Interviewer: How does a small helical protein grip a surface where oily phenylalanines lie beside acidic side chains and a stretch of strand? That is the problem at this site on a polymerase nucleotidyl transferase domain-containing protein from Pseudomonadota.

The target sequence is: MKKSAADLLNAHLATISEACERFDVQTLGLFGSGATGSFEPGSSDLDFLVTFKPEAARRAFDNFFGLSERLEEILGRKVDLVTAQSIRNPYLRREVEQSLVPVYAANTTEVVG

The starting minibinder, 69 residues long, is: MSEEERLRAELERLYREVMERIEEKKKTASEEEREELDQLRRQLIRLYEQKPSDKKAVSFYKWQLDILQ

This is the structural model for those sequences.
Amino acid sequence: MKKSAADLLNAHLATISEACERFDVQTLGLFGSGATGSFEPGSSDLDFLVTFKPEAARRAFDNFFGLSERLEEILGRKVDLVTAQSIRNPYLRREVEQSLVPVYAANTTEVVG
Amino acid sequence: MSEEERLRAELERLYREVMERIEEKKKTASEEEREELDQLRRQLIRLYEQKPSDKKAVSFYKWQLDILQ
């Protein structure tokens, strides 16, 4: 039986969104094996691409590691965070963009205003 | 080379680069900016000492290098 990281995330979207708001996240996306549906529950870390709001830089350490810790609590597993600003390898950037599954965006969290 | 050894080597390179960038920025920094840079420096040193082969530490260092351009 295949398990999907998307199913795991969907069960916790409200709590993930609350964490993203708390830590000044602009966007959060899942990439890598979790995004492709090849997720193995006992062995796979979840890889997230994060973009922070500009004001997040004032408390960068707290926002980055606080988000990571909270996501691990919510999802019950190890997570890795990669900031979009830190990707310099064009091959890696292309792979991330091709597999990216959006999870949170500050401007699109509401359907009707 | 193992993934742990690769991450350790990469973090060491980033550490040298970010510390140089901070020192360069301090040459023209205001007193307030210098205090902020010193705080960042202390946080980065602590992170390096505590997690010398961690993927998140590498990602955080890369983010700070981008900010410090």
């Amino acid at each position: 039986m295949k398990k999907s990281a998307a199913d795991l995330l969907n069960a916790h979207l409200a709590t993930i969104s609350e964490a993203c708001e708390r830590f000044d996240v602009q966007t959060l996306g899942l990439f890598g094996s979790g995004a492709t549906g090849s997720f193995e529950p006992g062995s796979s870390d979840l890889d997230f691409l994060v973009t922070f709001k500009p004001e997040a830089a004032r408390r960068a350490f707290d926002n980055f590691f606080g988000l990571s810790e909270r996501l691990e609590e919510i999802l019950g597993r190890k997570v890795d965070l990669v900031t979009a600003q830190s990707i310099r390898n064009p091959y890696l950037r292309r792979e991330v963009e091709q597999s990216l599954v959006p999870v949170y965006a500050a401007n699109t969290t509401e359907v009707v205003g | 080379m193992s993934e742990e050894e690769r991450l350790r080597a990469e973090l060491e390179r980033l550490y040298r680069e970010v510390m140089e960038r901070i020192e360069e920025k301090k040459k023209t920094a205001s007193e307030e900016e210098r205090e902020e840079l010193d705080q960042l420096r202390r946080q980065l040193i602590r992170l390096y000492e505590q997690k010398p082969s961690d993927k998140k530490a590498v990602s955080f260092y890369k983010w700070q290098l981008d900010i410090l351009q």

Designer: Its second and third helices face the site. Every structure and outcome here is a computed prediction, with no experimental check. Each mutant is compared with the parent, the best design up to that point.

Interviewer: What does K55->Q do in the binder's third helix?

Designer: It is predicted to be harmful. K55 rests against the target's D80, whereas glutamine finds no lasting partner, and the binder's K56 also loses touch with target F64. A positive charge probably suits the nearby aspartate.

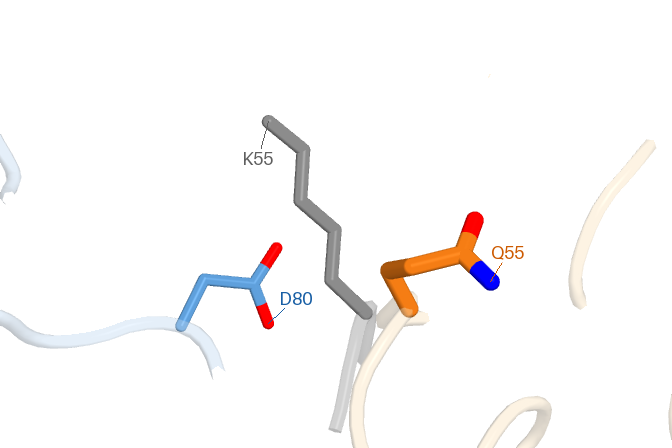
K55->Q beside target D80, with the old side chain gray, the new one orange and target residues blue. In every panel, a dashed line is a polar contact in that particular model; some don't hold up in repeat predictions, and the text doesn't count them.

Interviewer: And reversing the charge, with K55->E?

Designer: Computed binding goes down sharply. The contact with target D80 disappears again, and this time two negative groups may repel. That would explain why glutamate costs more than neutral glutamine.

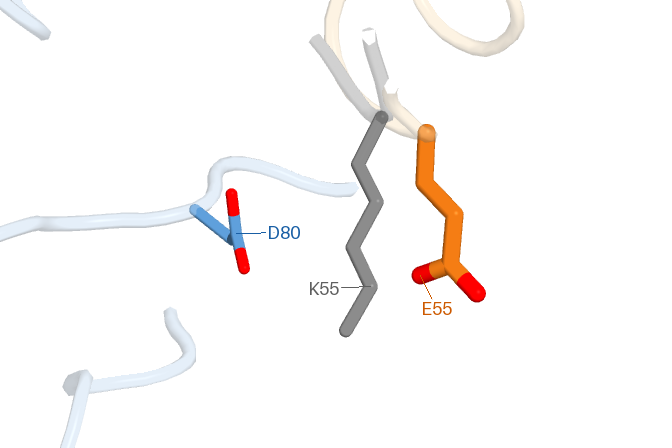
K55->E near target D80.

Interviewer: How does W63->L fare, two turns along?

Designer: It ranks lower. Tryptophan spans the target's F52, A60, F64 and T83, while leucine reaches only T83. The binder's K56 gains packing against target S68, but its K55 slips off target D80. Leucine seems too small for the space.

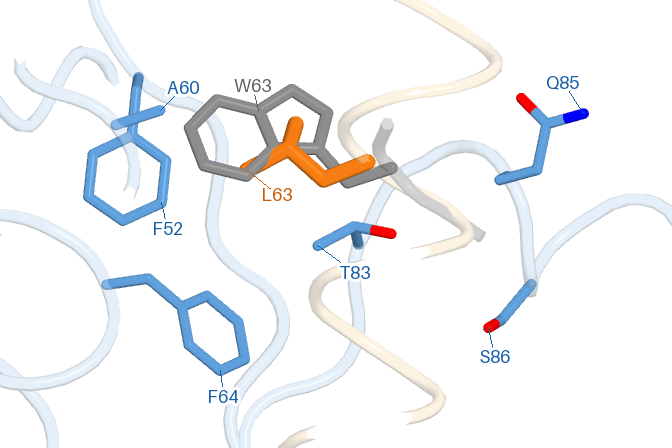
W63->L with target F52, A60, F64 and T83.

Interviewer: What about W63->R?

Designer: That is predicted to bind much worse, and no reliable bound arrangement emerges. Arginine is long, but it presumably brings charge into a mostly nonpolar spot without replacing the broad ring. W63 stays.

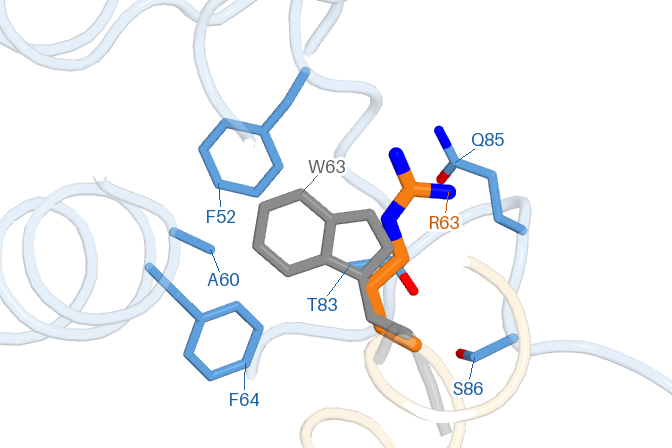
W63->R laid onto the parent's pose, with target F52, A60, F64 and T83.

Interviewer: In the second helix, what comes of Q43->F?

Designer: It is expected to hurt badly. Glutamine lies against the target's F61, and with phenylalanine the binder's placement becomes uncertain. Pairing two rings sounds attractive, but a rigid ring may not fit where a flexible chain does.

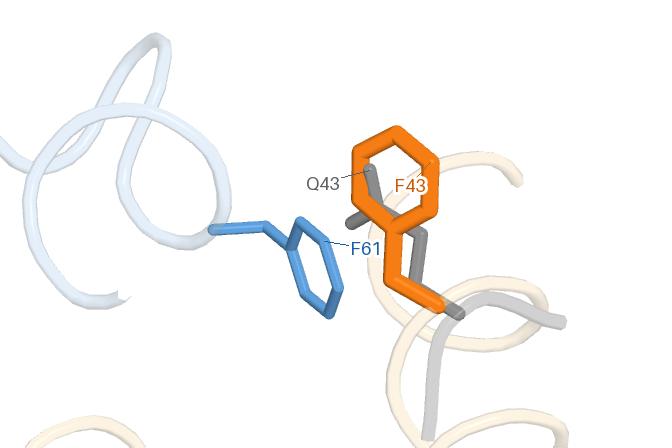
Q43->F next to target F61.

Interviewer: And Q43->R?

Designer: This mutant ranks higher and becomes the parent. Arginine keeps the contact with target F61, and the binder's neighboring L44 now meets that ring too, although its K56 loses packing with target F64. A long, flexible chain may lie along the ring while leaving its charged tip in water.

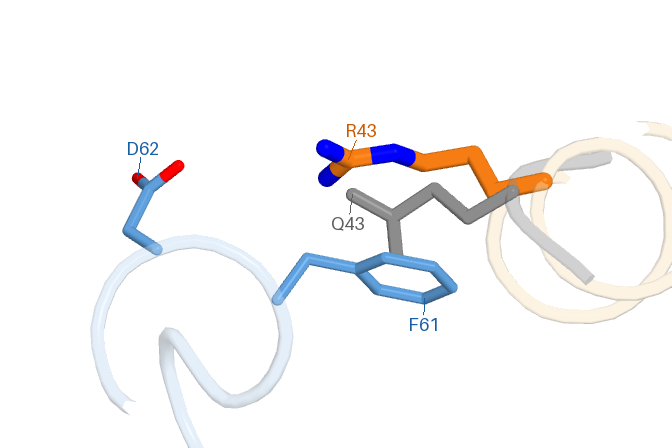
Q43->R with target F61 and D62.

Interviewer: What happens next door with L44->Y?

Designer: Computed binding falls steeply. Tyrosine touches target F61 just as leucine does, so the contacts alone don't explain it. The larger, polar-tipped ring may be awkward to accommodate.

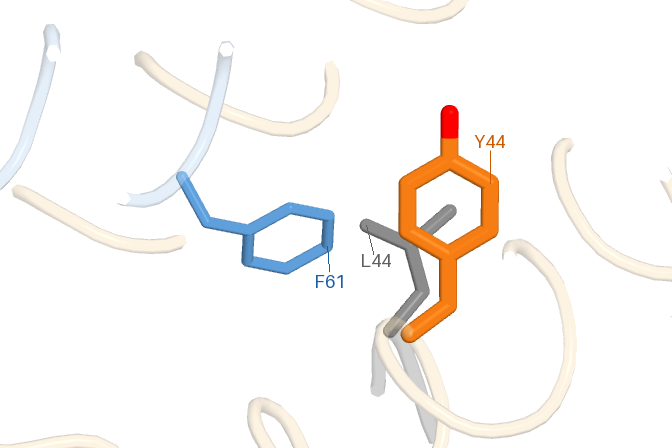
L44->Y against target F61.

Interviewer: Back in the third helix, what does F60->W do?

Designer: It is predicted to be very harmful. The binder's F60 nestles among the target's A60, F61, F64 and F65, and tryptophan leaves no dependable pose. The space may be too snug for a second ring.

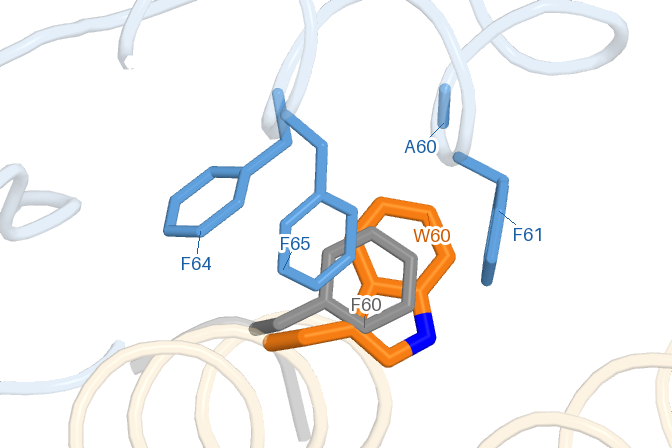
F60->W among target A60, F61, F64 and F65.

Interviewer: How about K56->F?

Designer: It ranks far lower, with no convincing complex. In this parent, the lysine forms a salt bridge with target E72 and hydrogen bonds to target S68 and the backbone of V79. A phenylalanine side chain can supply none of these, which likely accounts for the loss.

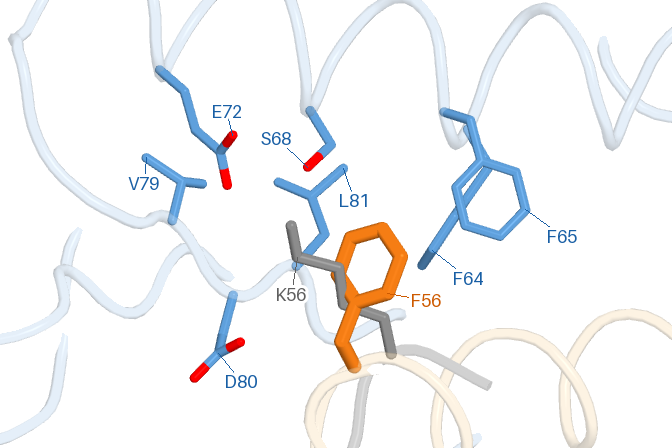
K56->F with target S68, E72 and V79.

Interviewer: What does the smaller side chain of F60->V do?

Designer: That mutant is also predicted to bind much worse, and its position on the target is unclear. Valine probably cannot reach across the target's three phenylalanines. With both a larger and a smaller replacement losing, F60 looks closely matched to its space.

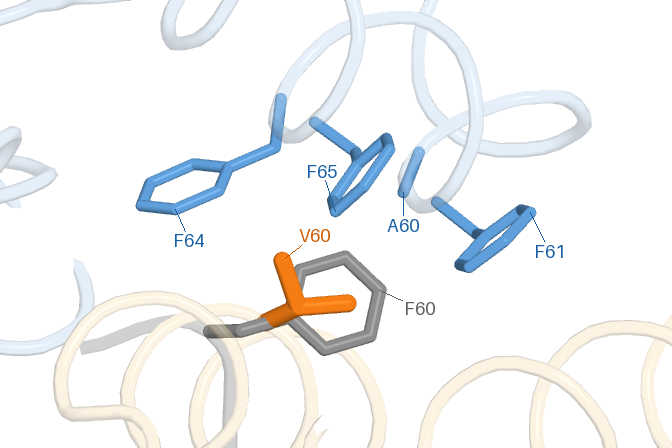
F60->V among target A60, F61, F64 and F65.

Interviewer: Near the binder's C-terminus, what about I67->R?

Designer: It is expected to hurt a great deal. Both isoleucine and arginine contact the target's A57, so no lost partner explains the drop. A compact nonpolar group may simply cover alanine's methyl better.

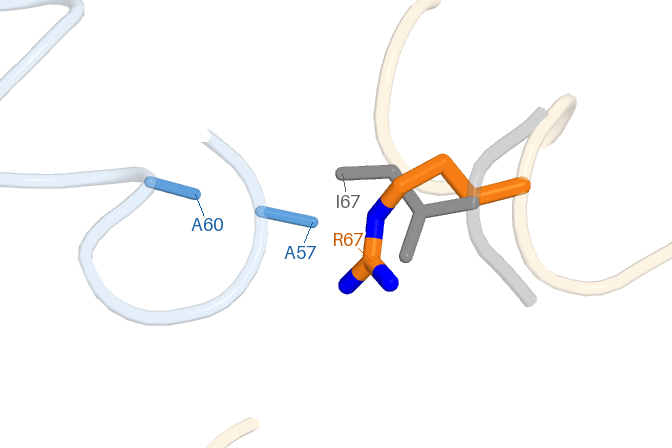
I67->R near target A57 and A60.

Interviewer: Does an isomer make a difference, as in L44->I?

Designer: Yes, computed binding goes down. Leucine reaches target F61, but isoleucine holds no consistent contact. Branching closer to the backbone probably puts its bulk out of the ring's reach.

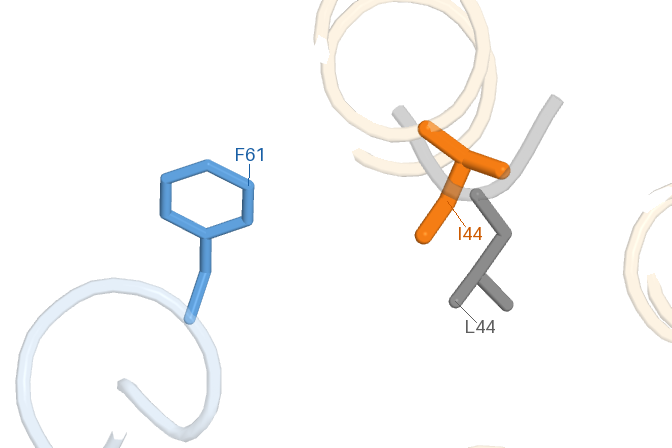
L44->I beside target F61.

Interviewer: What is the result of S59->P in the third helix?

Designer: The mutant ranks much lower. Serine hydrogen bonds to the backbone of L81 in the target's strand. Proline leans on target F64 and L81 instead, but cannot donate a hydrogen bond and may also distort the helix.

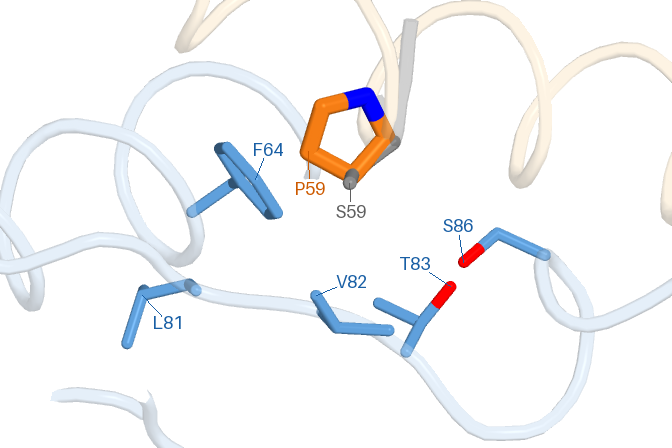
S59->P with target F64, L81 and V82.

Interviewer: And L44->V?

Designer: It is predicted to be very harmful. Like isoleucine, valine fails to hold target F61, and being one carbon smaller may make matters worse. The parent keeps L44.

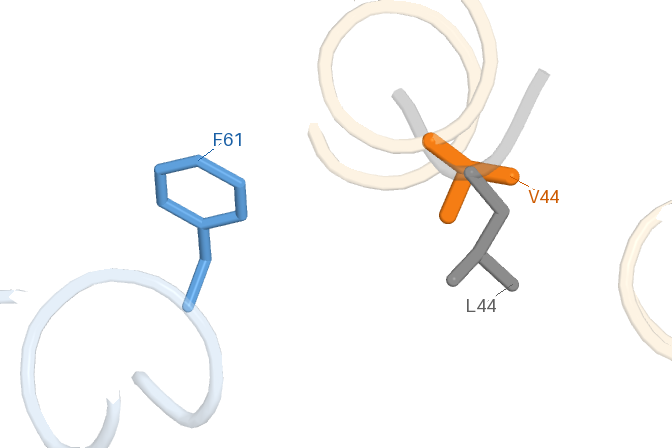
L44->V beside target F61.

Interviewer: What does an acid do, with I67->E?

Designer: Computed binding drops a long way. Glutamate only grazes target A57, and the binder's L44 comes off target F61, though its K56 regains target F64. Since either charge does poorly at 67, I infer that the position favors a nonpolar side chain.

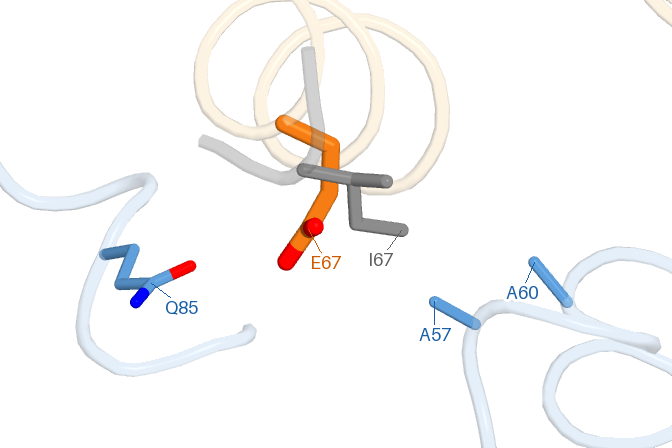
I67->E with target A57, A60 and Q85.

Interviewer: How does S59->N turn out?

Designer: It is predicted to bind better, so it is carried forward. Asparagine preserves the hydrogen bond to the target's L81 backbone and also packs against that residue. The longer side chain apparently fits more closely without giving up the polar link.

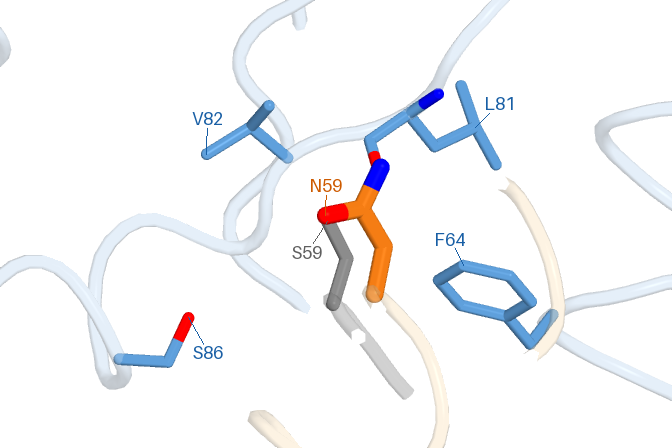
S59->N with target F64, L81 and V82.

Interviewer: On that parent, what about K56->T?

Designer: It ranks lower. Threonine settles against target F64 and F65, but loses lysine's salt bridge to E72, its hydrogen bond to the V79 backbone and its packing on S68. The new nonpolar contacts don't seem to repay those losses, so K56 remains.

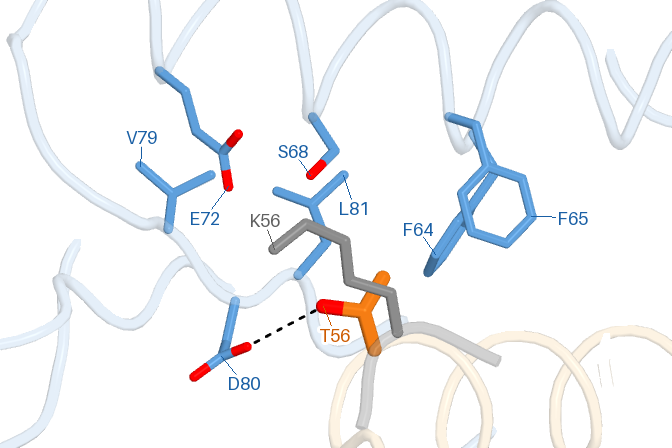
K56->T with target F64, F65, S68, E72 and V79.

Interviewer: And N59->H?

Designer: That is expected to hurt. Histidine touches target V82 and gives up both the hydrogen bond and the packing with L81. As with proline, the backbone bond is missing, which suggests that it matters more than contact alone.

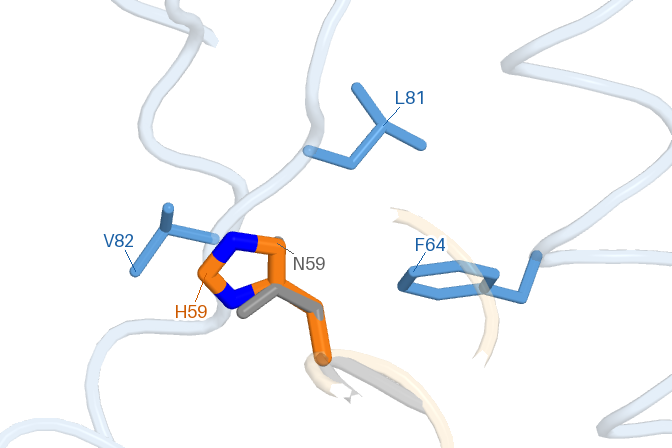
N59->H with target F64, L81 and V82.

Interviewer: In the second helix, what does L40->V do?

Designer: It is predicted to be helpful, and this mutant becomes the parent. Leucine only brushes target F61, and valine has no regular target partner. The new contact is a turn away, where the binder's R43 forms a salt bridge with target D62. Trimming position 40 may give the arginine room, though that is an inference.

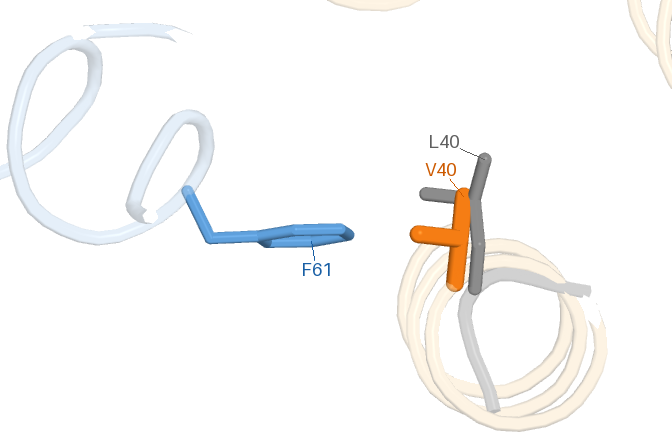
L40->V near target F61.

Interviewer: Which design comes out best overall?

Designer: The one carrying Q43->R, S59->N and L40->V. It ranks far higher than the start, and its interface is predicted with confidence.

Its sequence is: MSEEERLRAELERLYREVMERIEEKKKTASEEEREELDQVRRRLIRLYEQKPSDKKAVNFYKWQLDILQ

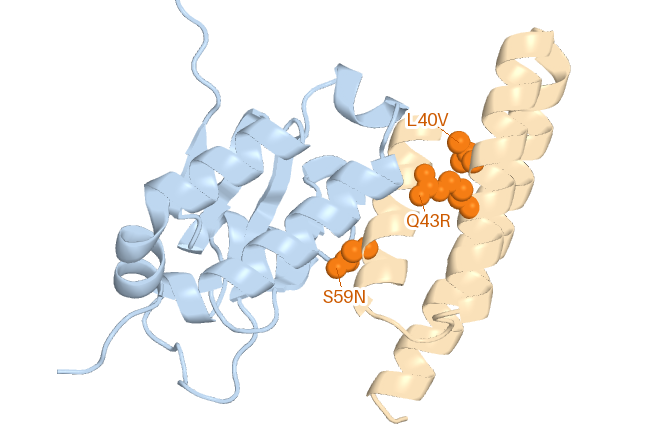
The final complex, with the target pale blue, the binder pale orange and the side chains changed by L40->V, Q43->R and S59->N as orange spheres.

Interviewer: So what does this target want from a binder?

Designer: The predictions favor a closely fitted nonpolar center. The binder's F60 sits among the target's A60, F61, F64 and F65, and its W63 covers target F52, A56, A60, F64 and T83. Around them, leucine at 44 meets target F61 and isoleucine at 67 meets target A57. The binder's L47, on target F61 and F65, and its D66, on target Q85, also make contact but remain untested.

At the rim, the predictions favor long, positive side chains, with the binder's R43, K55 and K56 pairing with target D62, D80 and E72 respectively. Position 59 does best with asparagine, which hydrogen bonds to the target's L81 backbone, and position 40 with the smaller valine.

They argue against resizing F60, shrinking W63, putting charge at 63 or 67, removing either lysine, and using isoleucine or valine at 44. Proline and histidine at 59 are disfavored too. Although the target offers so many aromatic rings, new ones at binder positions 43, 44 and 56 are all predicted to be very harmful.